# A nanobody against a rhodanese domain-containing protein from Actinomycetota

Target sequence: MGDIPQVPATELPDDFTDEPGRVLLDVREDDEWNAGHVRGALHIPLGEIPARLDEIDLDSELLVICHSSGRSMRVLQYLEQVGVDGSCVRGGMLAWLENEKPVQTGSGDSRSSDAGSSGDAK

Starting nanobody, numbered sequentially along the chain: EVQLVESGGGLVQPGGSLTLSCAASGFTISGYVMAWYRQAPGKKRELVAYILPDGRTNYMKSVKGRFTISRDNAKNSVYLQMNSLRAEDTAVYYCAAFGDIYRPGYWGQGTLVTVSS

Folding the sequences together gives this model.
Amino acid sequence: MGDIPQVPATELPDDFTDEPGRVLLDVREDDEWNAGHVRGALHIPLGEIPARLDEIDLDSELLVICHSSGRSMRVLQYLEQVGVDGSCVRGGMLAWLENEKPVQTGSGDSRSSDAGSSGDAK
Amino acid sequence: EVQLVESGGGLVQPGGSLTLSCAASGFTISGYVMAWYRQAPGKKRELVAYILPDGRTNYMKSVKGRFTISRDNAKNSVYLQMNSLRAEDTAVYYCAAFGDIYRPGYWGQGTLVTVSS
């Protein structure tokens, strides 16, 4: 088993919108994201990771967050095989909230808040 | 039964070019992320480039503009065109294939590239 680093939420900024060289990847489902997420995080649900690998900047430090840690560790094991190294946010969104860090609600764009095409029907 | 077999490695001068090939058998690459890795002596294996099933690519910073990954699903093969080679590119190069998040990937045995004046 590879040793996947863990980072406490207290060592992280509250907002990743303008965080150069670091990406916070939230791998939870849409409903979890909508109920509260870190502002500026990149949202890719776990099952979509292989199809959306190119959205993960290879030149940035990668941090992965889920509800607690299980999904993040699964994603990081996969990404390690692909050669993308990263760290798990210890305790996930639970720990984020326990440390009173802010969240953003709603279905907004995870990378930048451009067109809000919510995947509605055509 | 599943195999990834690399070929095309060898000795080349700095500034030269090589094309690596990776032939897959026992599965169809069309749905897989295909990738090249390299491992220099005494160093950690590192990602060089990957190509998604739909053809989108990505490269490590030190090889952008010099290396090109491509896939030919009809031949069940993936390639790495390496141009402007440098001594630091000397390594064993591995082909790998990754499917869904829940399964481990497949790996080749490697082909040696030596860049030496």
């Amino acid at each position: 088993m590879g040793d996947i680093p863990q980072v406490p939420a207290t060592e992280l900024p509250d907002d990743f919108t303008d965080e150069p060289g670091r990406v916070l990847l939230d791998v939870r489902e849409d409903d979890e994201w909508n109920a509260g997420h870190v502002r500026g995080a990149l949202h890719i649900p776990l099952g979509e990771i292989p199809a959306r690998l190119d959205e993960i900047d290879l030149d940035s430090e990668l941090l992965v967050i889920c509800h607690s840690s299980g999904r993040s560790m699964r994603v990081l094991q996969y990404l390690e095989q692909v050669g993308v190294d990263g760290s798990c946010v210890r305790g996930g969104m639970l720990a984020w909230l326990e440390n009173e860090k802010p969240v953003q609600t709603g279905s907004g764009d995870s990378r930048s808040s451009d067109a809000g095409s919510s995947g509605d029907a055509k | 039964e599943v195999q990834l077999v690399e070929s095309g490695g060898g000795l080349v001068q700095p500034g030269g070019s090589l094309t690596l090939s990776c032939a897959a058998s026992g599965f169809t690459i069309s749905g897989y992320v295909m990738a090249w890795y390299r491992q220099a002596p005494g160093k950690k294996r590192e990602l060089v480039a990957y190509i998604l099933p739909d053809g989108r690519t990505n490269y490590m910073k030190s090889v952008k503009g010099r290396f090109t990954i491509s896939r030919d699903n009809a031949k069940n093969s993936v390639y790495l065109q390496m141009n402007s080679l440098r001594a630091e590119d000397t390594a064993v190069y591995y082909c790998a294939a990754f499917g869904d998040i829940y399964r481990p990937g497949y790996w080749g045995q490697g082909t040696l590239v030596t860049v030496s004046s």

All structures here are computed, and each change in binding reflects how a prediction model rates the interface, with nothing measured.

## CDR3 and CDR1

What happens with asparagine in place of the binder's Ile101? The replacement is computed to be strongly unfavorable, so the starting design remains the current lead. Ile101 nestles among target Leu46, Ile49, Val75 and Tyr78, whereas the mutant cannot be placed reliably. A polar amide probably suits this greasy patch poorly.

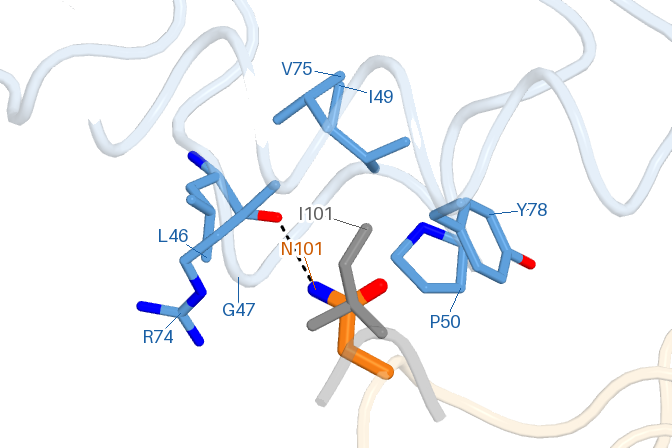
Asparagine (orange) in place of Ile101 (gray), with target residues in blue, including Leu46, Ile49, Val75 and Tyr78. These views use one predicted model apiece and draw its polar contacts as dashes; the discussion ignores those that don't recur across predictions.

How does the binder fare with valine in place of Ile101 and proline in place of Gly105? This pair is computed to be favorable and becomes the current lead. Val101 keeps target Leu46, Ile49 and Tyr78, trading Val75 for Pro50. Pro105 rests against target Gln81, where glycine made a backbone hydrogen bond. Binder Val33 also reaches target Pro50, and binder Lys61 gains a salt bridge to target Asp59. Either replacement could be responsible.

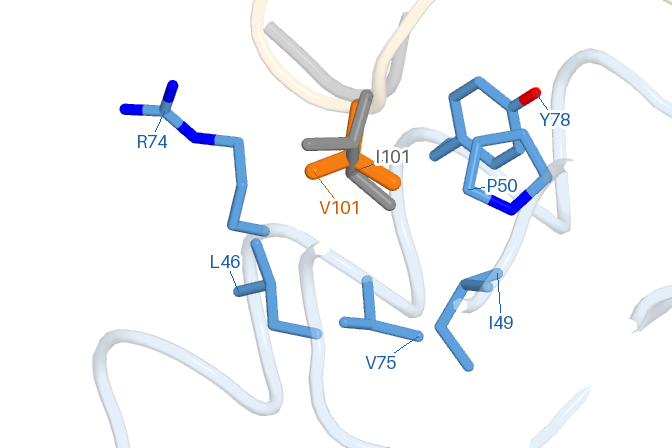
Valine in place of Ile101, near target Leu46, Ile49, Pro50 and Tyr78.

What about histidine in place of Phe98, with isoleucine in place of Val101? Together they are computed to be highly unfavorable. In the current lead, Phe98 lies against target Tyr78, Gln81 and Val82, and Val101 occupies the neighboring hydrophobic patch. The mutant has no dependable pose, so contacts cannot explain the drop, although isoleucine did fit in the starting design.

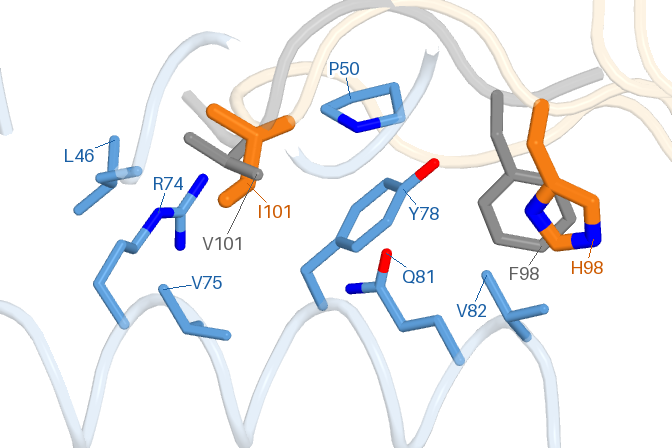
Isoleucine in place of Val101 and histidine in place of Phe98, near target Leu46, Tyr78 and Val82.

What follows from leucine in place of both Val33 and Pro105? The computed effect is very unfavorable. Val33 touches target Pro50 and Pro105 touches target Gln81, but with two leucines the binder's placement becomes uncertain. A larger side chain may crowd the interface, or CDR3 may miss proline's rigidity.

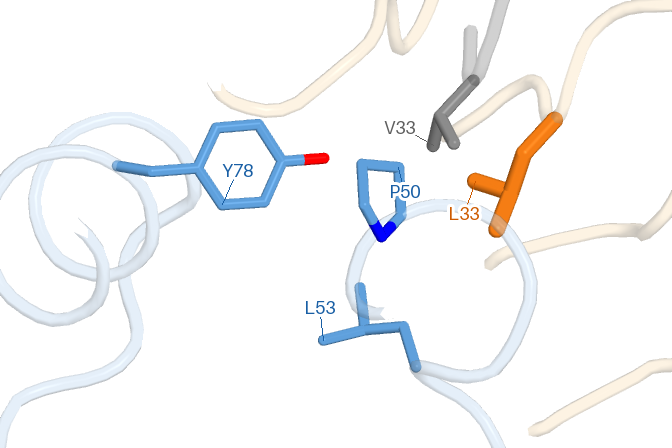
Leucine in place of Val33, beside target Pro50, Leu53 and Tyr78.

What comes of aspartate in place of Tyr32 plus histidine in place of Phe98? The mutant is computed to be favorable, and both replacements carry forward. Neither side chain at position 32 touches the target consistently. His98 keeps a flat ring against target Tyr78 and Val82 but loses Gln81, while binder Val101 loses target Ile49. These contacts do not explain the gain. Histidine is evidently acceptable here, so its earlier showing seems to depend on the accompanying residues.

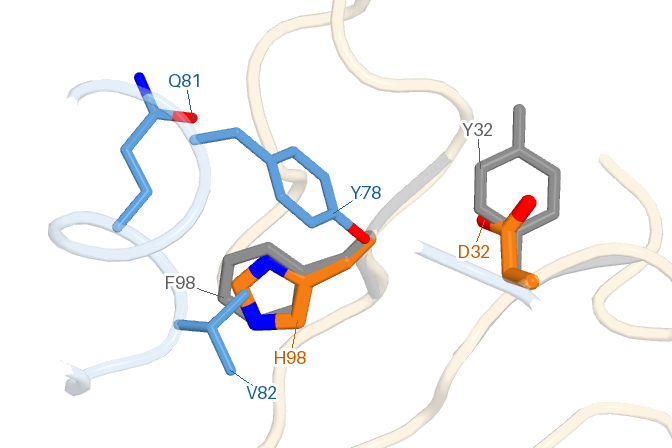
Histidine in place of Phe98 and aspartate in place of Tyr32, with target Tyr78, Gln81 and Val82, the old binder overlaid on the new pose.

## CDR2 and the base of CDR3

How do aspartate in place of Arg56 and serine in place of Gly99 compare with the current lead? They are computed to be strongly unfavorable, and no trustworthy pose emerges. Arg56 forms a salt bridge with target Asp54 and hydrogen bonds to the backbone of target Ala51, while Gly99 bonds through its backbone to target Tyr78. Aspartate could repel Asp54, and serine could strain the loop.

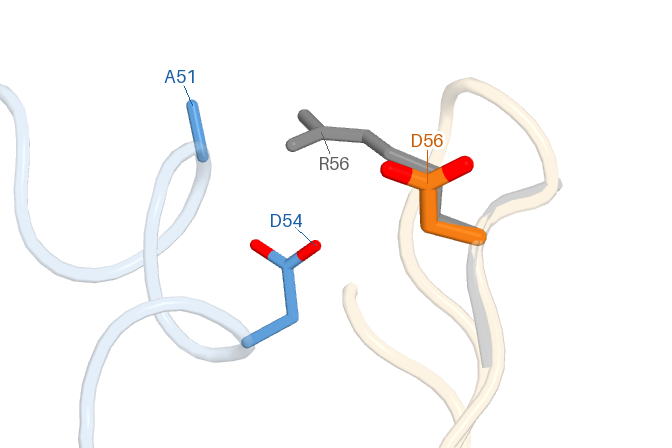
Aspartate in place of Arg56, near target Ala51 and Asp54, the mutant overlaid on the earlier pose.

What does lysine in place of Tyr50 do? It is computed to be sharply unfavorable. Tyr50 hydrogen bonds to the target backbone at Leu53 and Asp54 and lies against both, plus Leu58. Lysine instead bonds to the backbone of target Ala51 and forms a salt bridge with Asp54. The binder shifts, and its Tyr37 loses a hydrogen bond to target Val82. A new charge pair apparently cannot make up for the ring's packing.

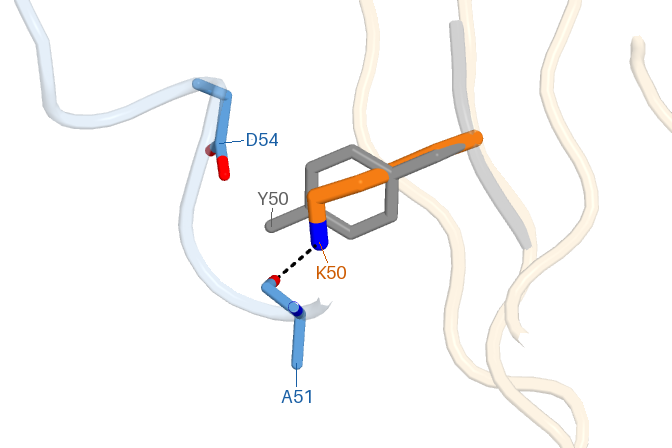
Lysine in place of Tyr50, near target Ala51 and Asp54, the old binder overlaid on the new pose.

And proline in place of His98? This replacement is computed to be very unfavorable. Histidine leans on target Tyr78 and Val82, while the mutant finds no convincing placement. Proline removes the aromatic ring and restricts the backbone, which may distort CDR3.

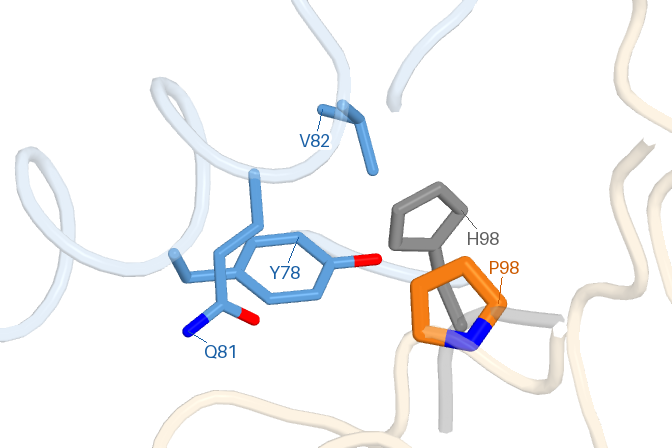
Proline in place of His98, facing target Tyr78, Gln81 and Val82.

## Around binder position 50

What is the effect of phenylalanine in place of Tyr50? It is computed to be favorable, making this mutant the current lead. The ring still meets target Leu53 and Asp54, although the backbone hydrogen bonds and the contact with target Leu58 disappear. The hydroxyl thus seems dispensable, but the contacts do not show why removing it helps.

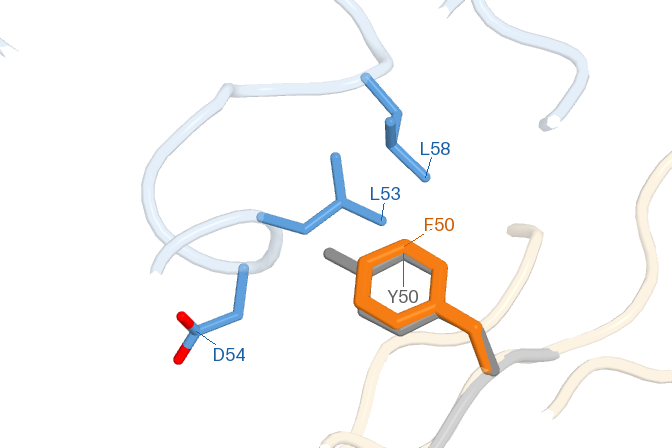
Phenylalanine in place of Tyr50, beside target Leu53, Asp54 and Leu58.

What if the binder has asparagine in place of Phe50 and phenylalanine in place of Gly99? The combination is computed to be unfavorable. Asn50 loses target Leu53 and only grazes Asp54. Phe99 brushes target Pro50 and lacks glycine's hydrogen bond to target Tyr78. The binder moves, perhaps through lost packing at position 50, added bulk at 99, or both.

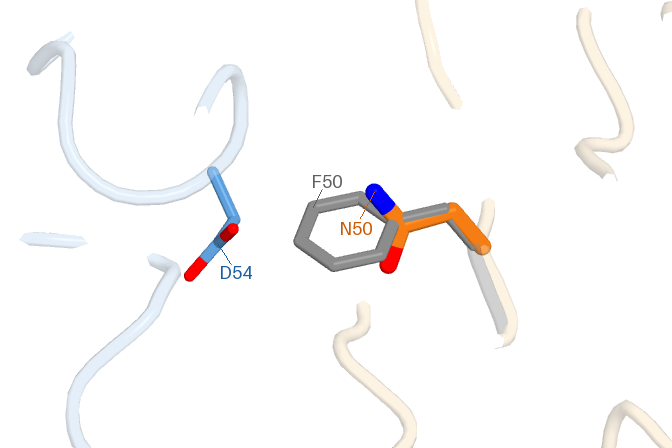
Asparagine in place of Phe50, near target Asp54, the old binder overlaid on the new pose.

How does histidine in place of Phe50 perform? The computed result is strongly unfavorable. Histidine retains target Asp54 but loses Leu53. As the pose changes, binder Val33 leaves target Pro50 and binder Tyr37 loses its bond to target Val82. This smaller, more polar ring is probably a poorer partner for leucine than either phenylalanine or tyrosine.

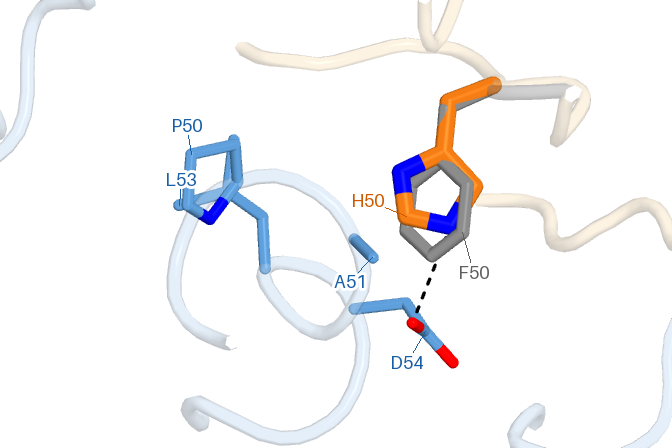
Histidine in place of Phe50, near target Pro50, Leu53 and Asp54, the old binder overlaid on the new pose.

What results from tyrosine in place of Phe50 with alanine in place of the binder's Pro53? The pair is computed to be favorable and gives the current lead. Tyr50 recovers its hydrogen bonds to the target backbone and its contact with target Leu58, and binder Leu52 gains target Leu53. Binder position 53 makes no lasting contact either way. Yet alanine is the only difference from the earlier Tyr50 lead, suggesting an indirect benefit, perhaps through the shape of CDR2.

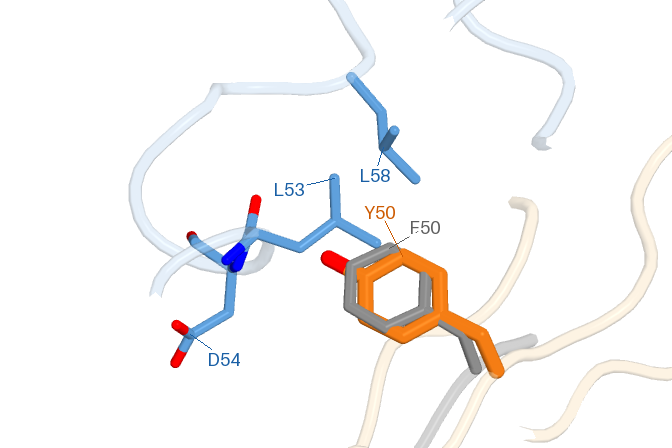
Tyrosine in place of Phe50, beside target Leu53, Asp54 and Leu58.

## The loops facing target Leu46 to Asp54

What do tyrosine in place of Val33 and phenylalanine in place of Leu52 bring? They are computed to be highly unfavorable. Tyr33 keeps target Pro50 and adds Leu53 and Tyr78, while Phe52 keeps target Leu53 and Asp54 and adds Ala51. However, binder Arg56, Asn58 and His98 lose their packing against target Asp54, Leu58 and Tyr78, respectively. The bigger rings may gain their contacts by displacing neighbors.

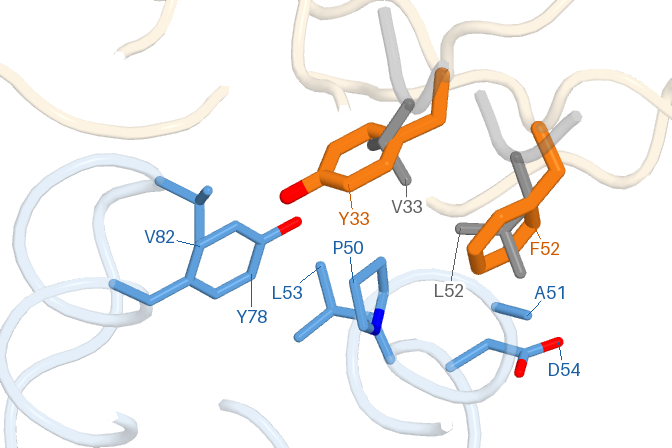
Phenylalanine in place of Leu52 and tyrosine in place of Val33, near target Pro50, Leu53, Asp54 and Tyr78.

How about lysine in place of Gly99 and threonine in place of Tyr102? This mutant is computed to be unfavorable by a wide margin. Lys99 loses glycine's hydrogen bond to target Tyr78 and finds no stable partner. Tyr102 covers target Leu46 and Arg74, whereas the short threonine scarcely reaches Arg74. Both losses plausibly contribute.

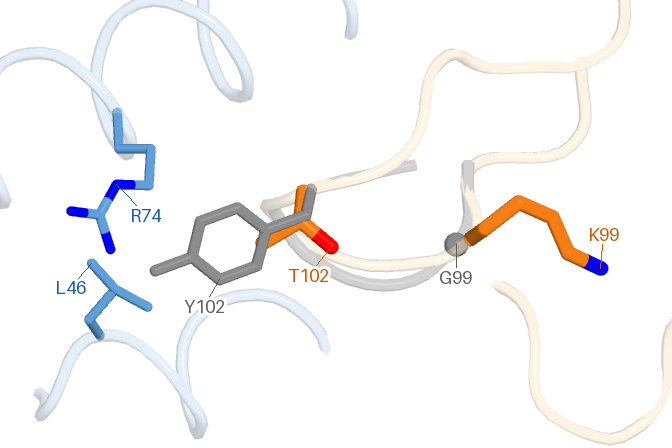
Threonine in place of Tyr102 and lysine in place of Gly99, with target Leu46 and Arg74.

What changes with tyrosine in place of Val101 and threonine in place of Pro105? The effect is computed to be strongly unfavorable. In the current lead, Val101 sits among target Leu46, Pro50, Arg74 and Tyr78, and Pro105 meets target Gln81. The mutant cannot be positioned with confidence. Tyrosine may be too large for that space, and threonine may loosen the loop.

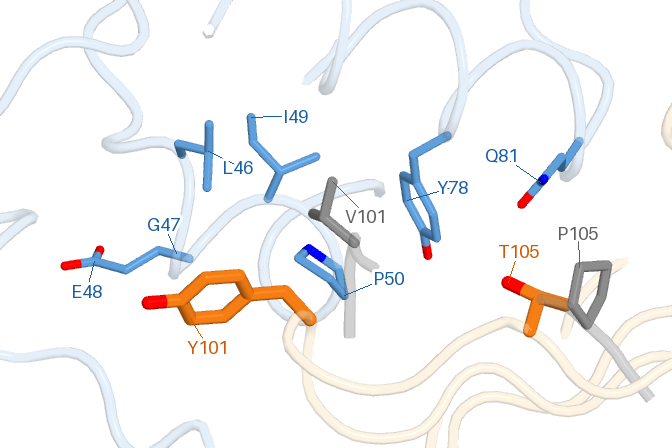
Tyrosine in place of Val101 and threonine in place of Pro105, near target Leu46, Pro50, Tyr78 and Gln81.

Where do glutamate in place of Leu52 and asparagine in place of Arg56 leave the binder? They are computed to be very unfavorable, with the pose left uncertain. Leu52 normally rests on target Leu53 and Asp54, and Arg56 pairs with that aspartate. Adding a negative charge while removing a positive one probably suits this acidic spot badly.

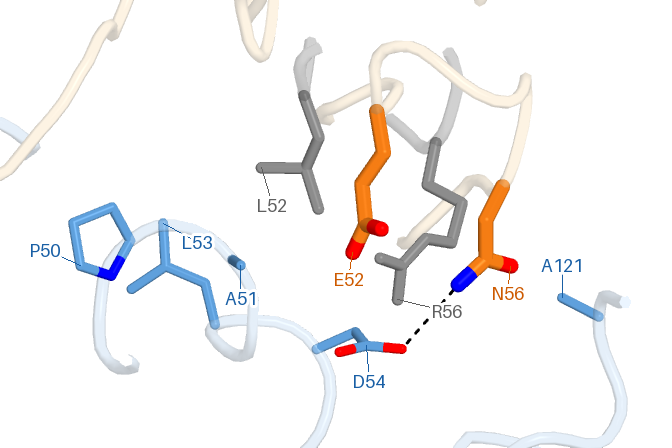
Glutamate in place of Leu52 and asparagine in place of Arg56, near target Ala51, Leu53 and Asp54.

## The whole interface

The best design carries Asp32, Ala53, His98, Val101 and Pro105, and its predicted binding is far more favorable than that of the starting nanobody.

Its sequence: EVQLVESGGGLVQPGGSLTLSCAASGFTISGDVMAWYRQAPGKKRELVAYILADGRTNYMKSVKGRFTISRDNAKNSVYLQMNSLRAEDTAVYYCAAHGDVYRPPYWGQGTLVTVSS

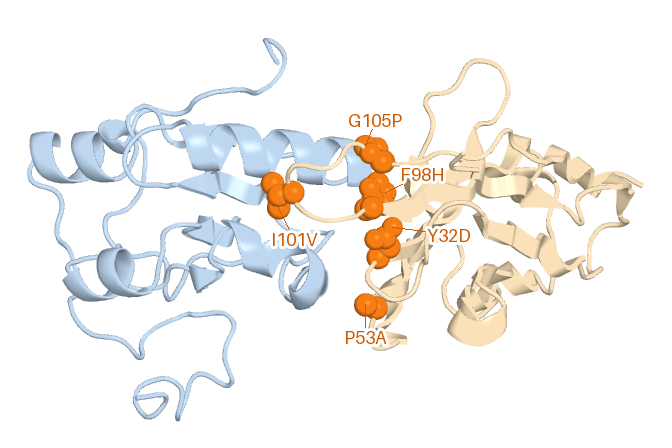
The final complex, with the target pale blue, the binder pale orange and side chains that differ from the start as orange spheres.

The predictions favor a binder that covers two neighboring patches. Around target Leu46, Tyr78 and Val82, they favor a compact hydrophobic residue at binder position 101, flat rings at 98 and 102, glycine at 99 and proline at 105, with binder Tyr37 bonding to the target backbone. Around target Pro50 to Asp54, they favor tyrosine or phenylalanine at binder position 50, modest hydrophobic side chains at 33 and 52, and arginine at 56. Binder Lys61 adds a salt bridge to target Asp59.

Single replacements argue against asparagine at binder position 101, proline at 98, and lysine or histidine at 50. Paired replacements caution, less directly, against extra bulk at 33, 52, 99 or 101 and against acidic side chains facing target Asp54.